The target is a DUF4174 domain-containing protein from Kordia.

Target sequence: MRILCFLIAIVSAMTLQAQDFQNHQWKHRIIIVKGNDAERSSFLVQFHPTKQKELKERKIVIYAVGRTTTLINHADGENPIMFPDVKLPQKYAEMLEEDAVFEILLIGLDGGVKMRKTSTVTPQELYDKIDSMPMRRSELRKNE

Starting minibinder sequence: DDEESAMEIFRILQKAFFKAMKGFVEALEKLLKKSGGPSEEEIEKIKEIAYEIMFAFFLEFFDMFSDFLRERKEDKASDQ

Folding the sequences together gives this model.
């Protein structure tokens, strides 16, 4: 009973934290990966925690969409924070193609879709795409 | 309060796993260097593969946890 109460408290706190992070516009760049377990894992393992610095610089959060949806926040701190069983906001769910089995979206700070793929991408391909964007160039100039 | 403490423990557990992953790969690197077999370039490739494998294991475990939580929500909704 005490262990169950503790698990319920964890879930409640995680739900509240996920809701705070789901106001992404002008704060985060969003990656959505939709696919089966193997396809999602094949993409996500490339962004293992030692890649945190590169992802944080680009303000990246990831929604991994399968039977449940996982939110991975890379935008803050030295380590990613993962939230299980979150709800994918409807506006992002509507951007996914209904009949695509595997799909990756990149959504910019302005909320617009910047890249759509039905095959996996490497971290470098993703970083190159993000680094080509006007808002990213502006960020780099401010950090000079 | 209890919610804030639970989030802190959850964050500590995730951080501990990521730290353990890095420690494992550092130990593997030391063993590979001591063996004298692989080049530095080969060692870096092996380290990347090791990180990916360990994170794949973590992702599988995390997915099981996520499924467990969803099932508990569904059970509550059905009033079982």
């Amino acid at each position: 009973m005490r262990i169950l109460c503790f698990l319920i408290a964890i879930v409640s706190a995680m739900t509240l934290q996920a809701q705070d992070f789901q106001n992404h516009q002008w704060k985060h760049r969003i990656i959505i990966v939709k696919g089966n377990d193997a396809e999602r894992s094949s993409f996500l393992v490339q962004f293992h925690p030692t890649k945190q610095k590169e992802l944080k610089e680009r303000k990246i959060v990831i929604y991994a969409v399968g039977r449940t949806t996982t939110l991975i926040n890379h935008a803050d701190g030295e380590n990613p924070i993962m939230f299980p069983d979150v709800k994918l906001p409807q506006k992002y769910a509507e951007m996914l193609e209904e009949d695509a089995v595997f799909e990756i979206l990149l959504i910019g700070l302005d909320g617009g879709v910047k890249m759509r793929k039905t095959s996996t991408v490497t971290p470098q391909e993703l970083y190159d795409k993000i680094d080509s964007m006007p808002m990213r160039r502006s960020e780099l100039r401010k950090n000079e | 309060d209890d919610e804030e403490s639970a989030m802190e423990i959850f964050r500590i557990l995730q951080k501990a796993f990521f730290k353990a992953m890095k420690g494992f790969v550092e130990a593997l690197e030391k063993l590979l260097k001591k063996s004298g077999g692989p080049s530095e370039e080969e060692i870096e490739k092996i380290k990347e593969i090791a990180y990916e494998i360990m994170f794949a294991f973590f992702l599988e475990f995390f997915d099981m946890f996520s499924d467990f939580l969803r099932e508990r929500k569904e059970d509550k909704a059905s009033d079982q």

All structures and binding effects here are computed predictions, not measurements, and may be mistaken.

We begin with I9F in the binder's first helix and L59F in its second. Against the starting sequence, our working design, this variant loses heavily on predicted affinity. Position 9 moves from target F6 to target I10, while F59 keeps leucine's contact with target L44 and adds target M82. Binder F65, S66 and L69 all lose their packing against target P84, so the added bulk may disturb how the second helix sits.

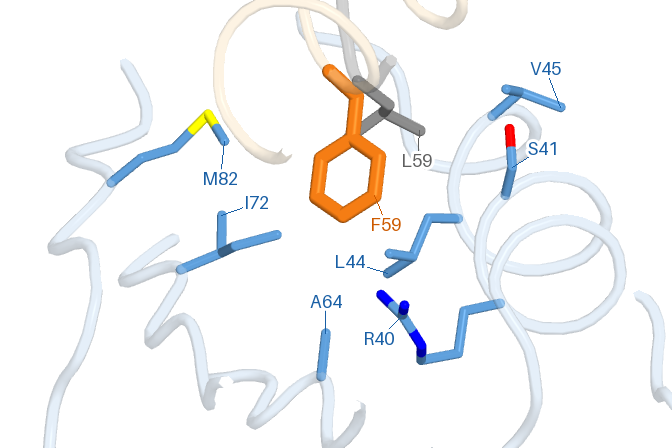
L59F near target L44, V45 and M82, with the old side chain gray, the new one orange and target residues blue. Only one of the repeated predictions is pictured each time, with dashes for its possible hydrogen bonds; a bond that most other predictions lack is treated as absent in the text.

The sequence containing E48K and F58Y, both in the second helix, is predicted to bind much more loosely than the working design. E48 hydrogen-bonds to target H48 and forms a salt bridge with target K51, whereas K48 holds no lasting contact. Y58 rests against target M82 as phenylalanine does, making the charge reversal the likelier cause.

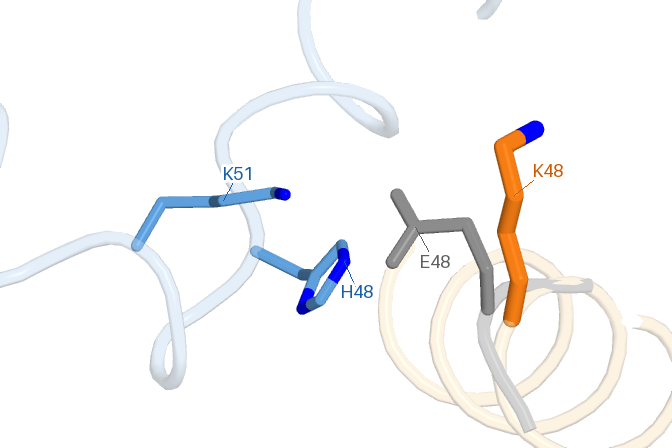
E48K beside target H48 and K51.

Computationally, the binder carrying E52Q and A56G binds favorably compared with the working design. Position 52 loses its charge but still lies against target V45, and position 56 only grazes target S41 and V45, with or without its methyl group. Binder F68 gains a contact with target L7, but the contacts offer no clear explanation. Both replacements are carried forward.

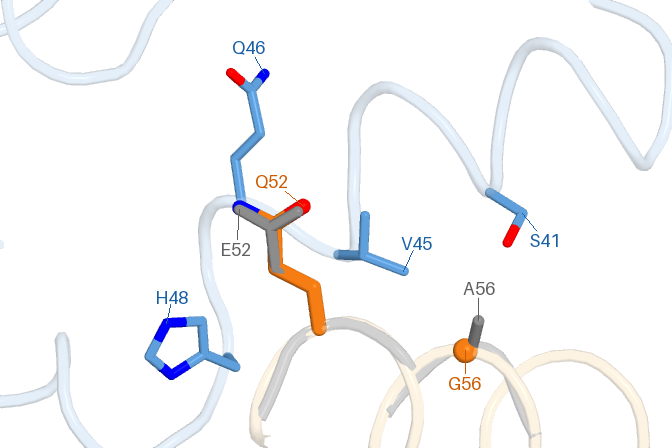
E52Q and A56G near target S41 and V45.

Against the new working design, the variant with E3Y and F55Y wins on predicted affinity, and both replacements are kept. Y55 retains the ring's contacts with target L44, V45, F47, H48 and P49, giving up target M82. Position 3 leaves target S12 and A13 and just reaches target P84. The binder shifts, bringing its M7 onto target P84 and its Q14 into a hydrogen bond with the backbone of target P80. This new seating may be the benefit, though neither replacement can be credited alone.

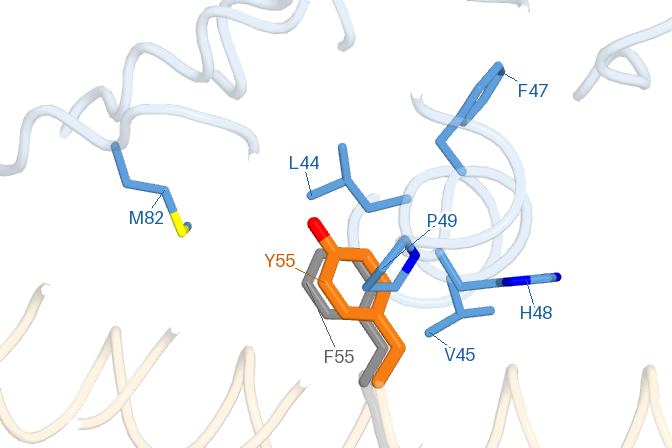
F55Y among target L44, V45, F47, H48, P49 and M82.

The sequence containing F62Y and K73R is modelled as binding more loosely than the working design. Y62 stays against target T70, M82 and P84 and adds a hydrogen bond to that methionine's backbone. R73 forms a salt bridge with target D85, where lysine has no stable partner. These apparent gains leave the result unexplained.

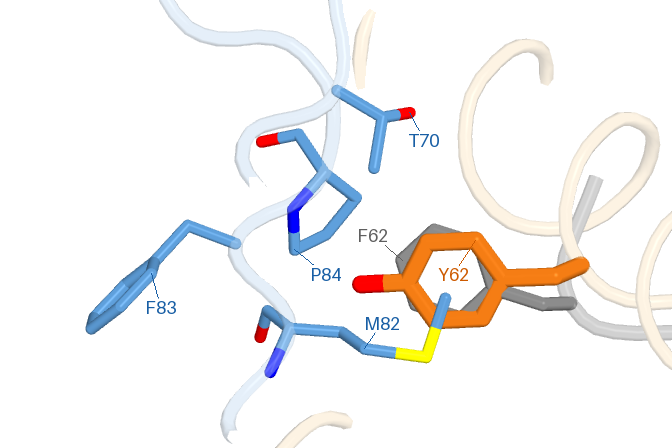
F62Y with target T70, M82, F83 and P84.

Computationally, the binder carrying Q14N and M21L, both in the first helix, compares very unfavorably with the working design. Asparagine is one methylene shorter than glutamine, and the hydrogen bond to the backbone of target P80 disappears. L21 still touches target P49, as methionine does. The binder shifts, and the shorter reach at 14 plausibly contributes to the loss.

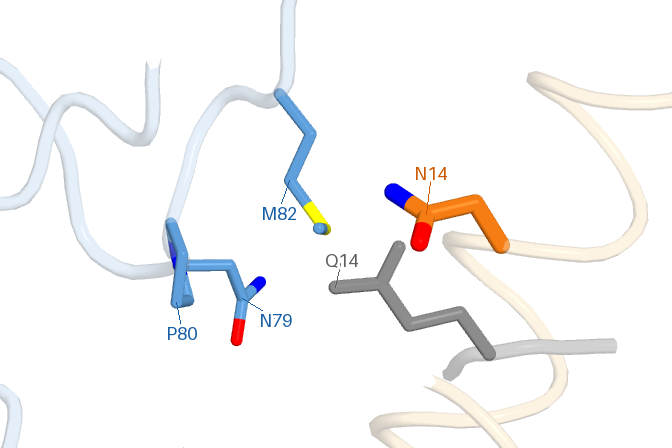
Q14N near target N79, P80 and M82.

Against the working design, the variant with F10L, F62Y and S66A loses on predicted affinity. F10 leans on target M82, while the smaller L10 only brushes target P84. Y62 again bonds to the backbone of target M82, and A66 settles against target P84, which serine only skims here. With gains and losses mixed, the cause cannot be assigned.

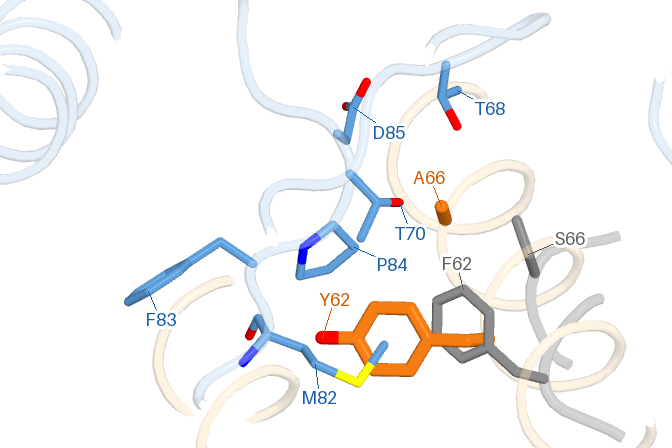
F62Y and S66A near target T68, T70, M82, P84 and D85.

The sequence containing F10L and Y55E is expected to bind far more loosely than the working design. It cannot be placed reliably on the target, so its contacts are unknown. Besides changing the residue against target M82, it removes the ring spanning target L44, V45, F47, H48 and P49. Glutamate probably suits that largely nonpolar patch poorly, since burying a charge means stripping away its water.

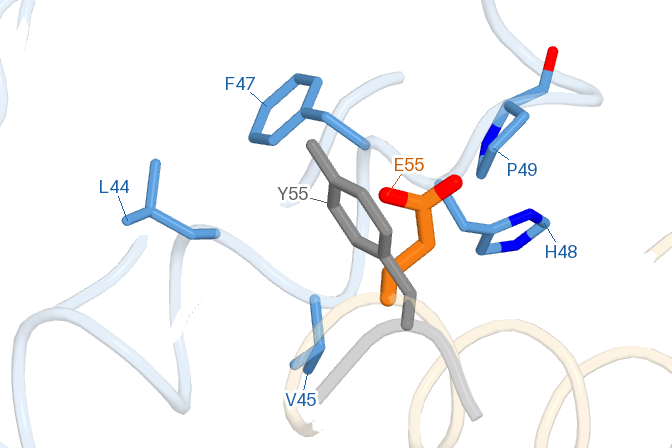
Y55E laid onto the earlier design's pose, with target L44, V45, F47, H48 and P49.

Computationally, the binder carrying K22S and R70L binds unfavorably compared with the working design. S22 loses lysine's light touch on target P49. L70 removes a positive charge near target R67 and lies against target D85. Relieving repulsion ought to help, but the binder also shifts, and leucine may be a poor neighbor for an acidic side chain.

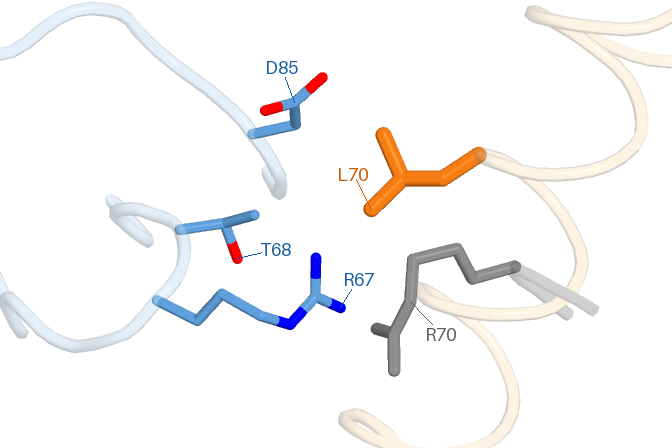
R70L beside target R67, T68 and D85.

Against the working design, the variant with R11K and L59E loses by a wide margin on predicted affinity. Beforehand, R11 skims target I81, M82 and F83, and L59 sits against target L44. Afterward, no dependable binding arrangement emerges. Lysine preserves the charge at 11, so suspicion falls mainly on putting a carboxylate beside the target's leucine.

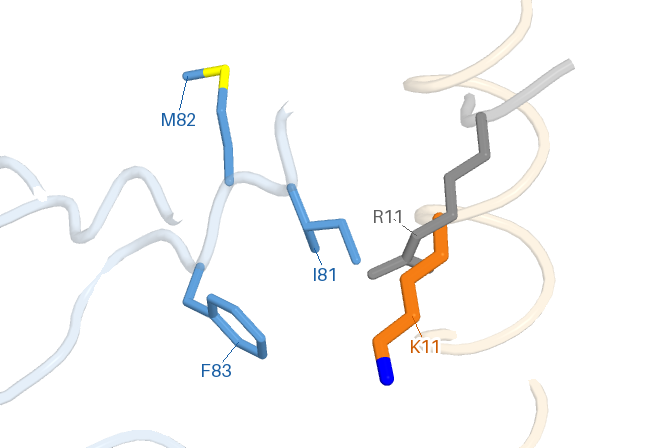
R11K near target I81, M82 and F83.

The sequence containing M7L, F10L and K22F is predicted to bind more tightly, and it becomes the working design. L7 keeps methionine's contact with target P84 and adds target F83, while position 10 moves from target M82 to target P84. F22 covers target P49 and T50, where lysine hardly reaches the proline. Binder Y3 now also lies against target P84 and bonds to its backbone. Better nonpolar packing along the first helix is a reasonable explanation. Notice that F10L also appears in two losing designs: a group's outcome does not tell us each member's effect.

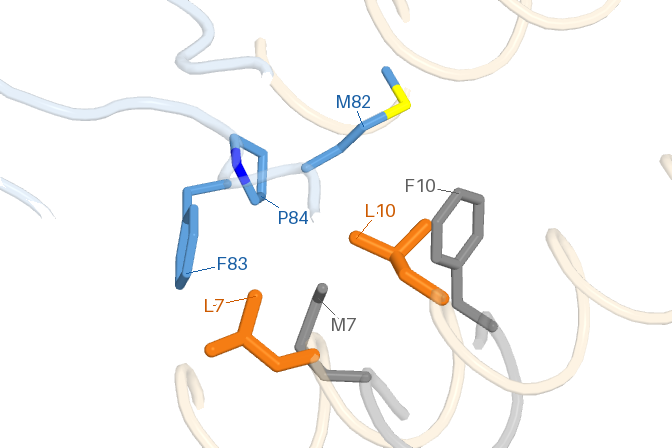
M7L and F10L with target M82, F83 and P84.

Computationally, the binder carrying E48D and E71K binds comparably to the working design, which stays unchanged. D48 loses glutamate's packing against target H48 but keeps both the hydrogen bond to it and the salt bridge with target K51, suggesting that charge matters more than length here. Position 71, previously without a stable contact, now puts a positive charge near target R67, with no evident net cost.

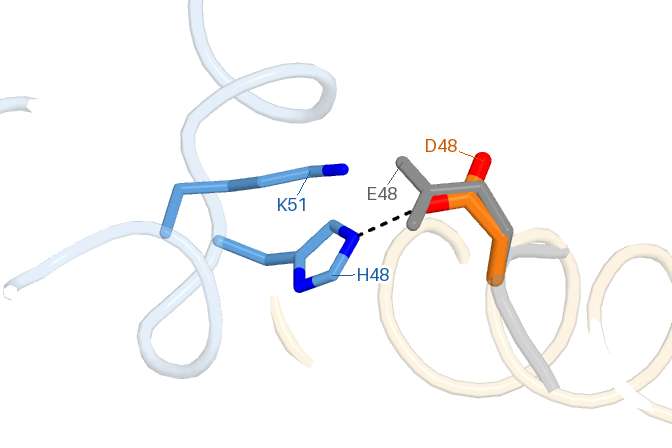
E48D beside target H48 and K51, with the old binder laid onto the new pose.

Against the working design, the variant with S5K and K73R ties on predicted affinity and is not kept. Neither residue at 5 engages the target consistently, and either positive side chain at 73 pairs with target D85. Binder R70 loses its own salt bridge to that aspartate, so one positive partner may suffice.

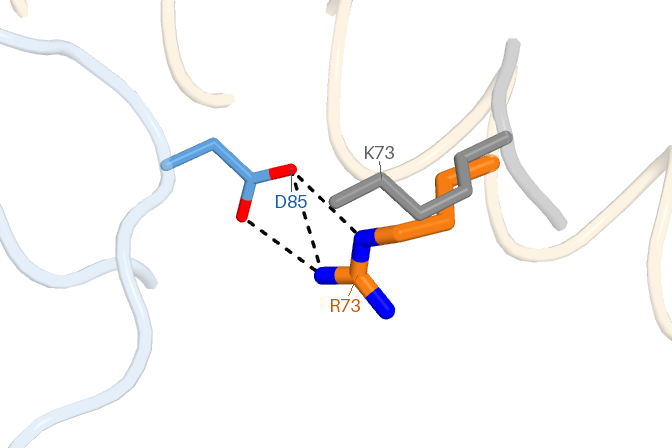
K73R beside target D85.

The sequence containing Q14M and R70Y is modelled as binding more loosely than the working design. M14 trades the hydrogen bond to the backbone of target P80 for packing against target M82, and binder R11 loses its bond to that methionine's backbone. Y70 still contacts target T68 and D85, but a backbone hydrogen bond replaces the salt bridge to the latter. Either loss of polar pairing could contribute.

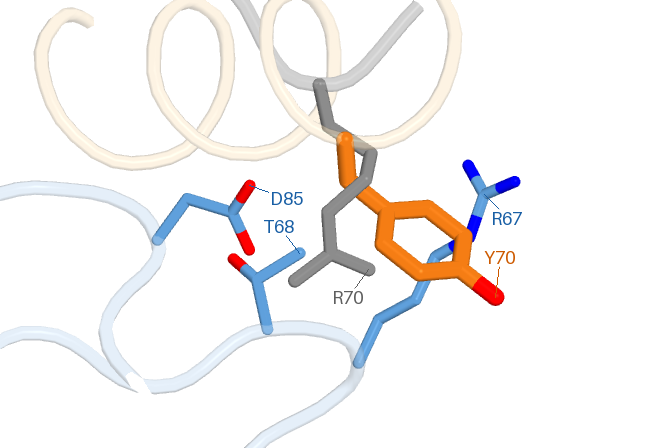
R70Y near target R67, T68 and D85.

Computationally, the binder carrying F22A and D63L compares very unfavorably with the working design. Alanine gives up the ring's contacts with target P49 and T50. L63 touches target T70 and removes a negative charge near target D37, but sacrifices the salt bridge with target R40. Losing a hold on each helix probably outweighs those gains.

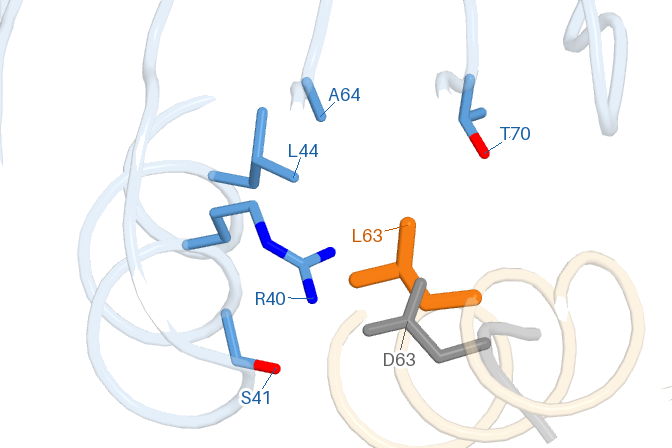
D63L near target R40, L44 and T70.

Against the working design, the variant with K33R, F61L and F62Y ties on predicted affinity and is set aside. Positions 33 and 61 have no lasting target contacts before or after. Y62 bonds to the backbone of target M82 and F83 but loses packing against the latter. Once more, extra hydrogen bonds bring no evident gain, perhaps because they only replace bonds to water.

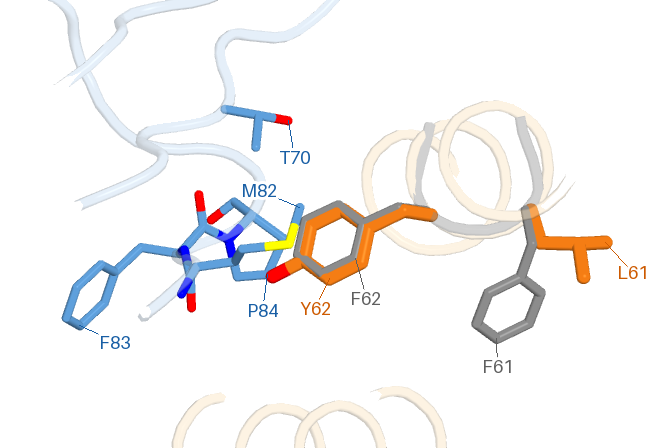
F62Y and F61L with target T70, M82, F83 and P84.

The sequence containing M21I and L59V is predicted to bind much more loosely than the working design. I21 scarcely reaches target P49, on which methionine rests, while V59 still meets target L44. Binder Y3 and L7 lose their holds on target P84 and F83, respectively. Both new side chains are shorter and branch close to the backbone, which may make them fit these helical positions less well.

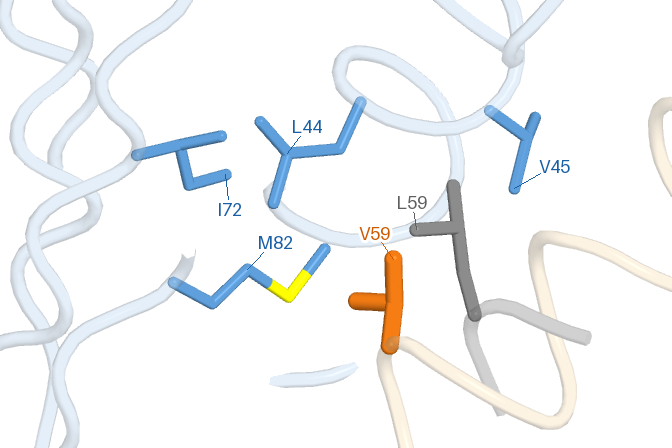
L59V near target L44, V45, I72 and M82.

Computationally, the binder carrying Q14I, E48N and F62M binds unfavorably compared with the working design. I14 touches target M82 instead of bonding to target P80. Neutral N48 keeps the hydrogen bond to target H48 but loses the salt bridge with target K51. M62 contacts only target M82, whereas the ring also covers target T70, F83 and P84. Any of these losses could matter.

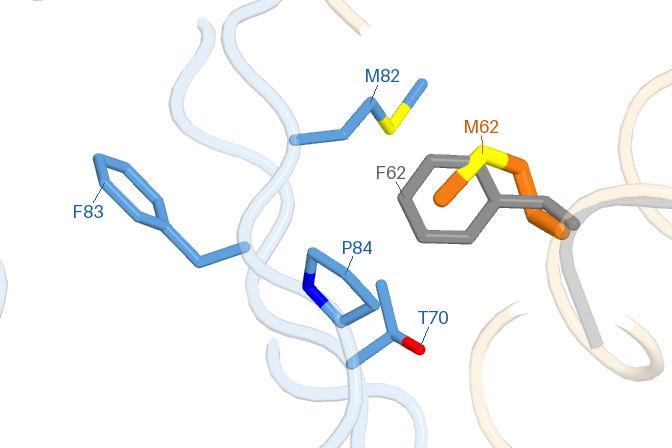
F62M among target T70, M82, F83 and P84.

Against the working design, the variant with F58L and S66D loses heavily on predicted affinity. Position 58 still contacts target M82. D66 keeps serine's hydrogen bonds to target T68 and D85 and adds one to target T70, but leaves target P84. The binder shifts, pulling its Y3 and L7 off target P84 and F83, respectively. A larger, charged residue at 66 or the missing ring at 58 may unsettle the fit.

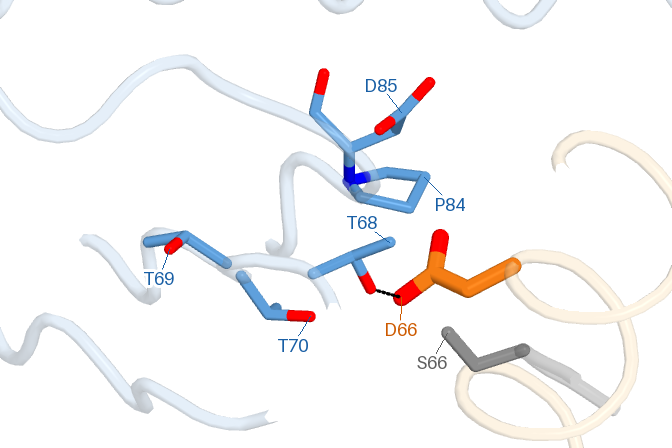
S66D near target T68, T70, P84 and D85.

The best design overall carries E3Y, M7L, F10L, K22F, E52Q, F55Y and A56G. It is predicted to bind far better than the start, with a confidently modelled interface.

Final sequence: DDYESALEILRILQKAFFKAMFGFVEALEKLLKKSGGPSEEEIEKIKEIAYQIMYGFFLEFFDMFSDFLRERKEDKASDQ

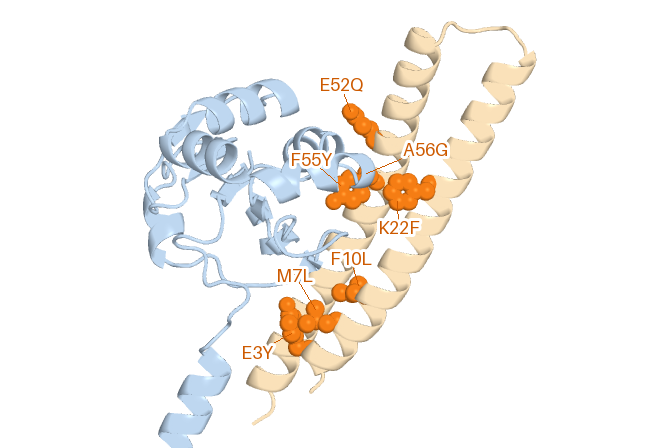
The final complex, with the target pale blue, the binder pale orange and side chains that differ from the start as orange spheres.

The predictions favor a binder that covers two largely nonpolar areas. The stretch from target L44 to T50 takes aromatic rings at binder positions 18, 22, 51 and 55, with methionine at 21 and leucine at 59. Target M82, F83 and P84 take leucines at binder 7 and 10 and rings at 3, 58 and 62.

Around these areas, the favored polar residues are glutamine at 14 to reach the backbone of target P80, a small serine at 66, acidic side chains at 48 and 63 for target K51 and R40, and positive charge at 70 or 73 for target D85.

The predictions argue against charge at binder 55 or 59, positive charge at 48, shorter side chains at 14, 21, 22 or 59, and adding hydrogen bonds at the expense of packing. Because every design changes several residues together, these preferences for individual positions remain inferences.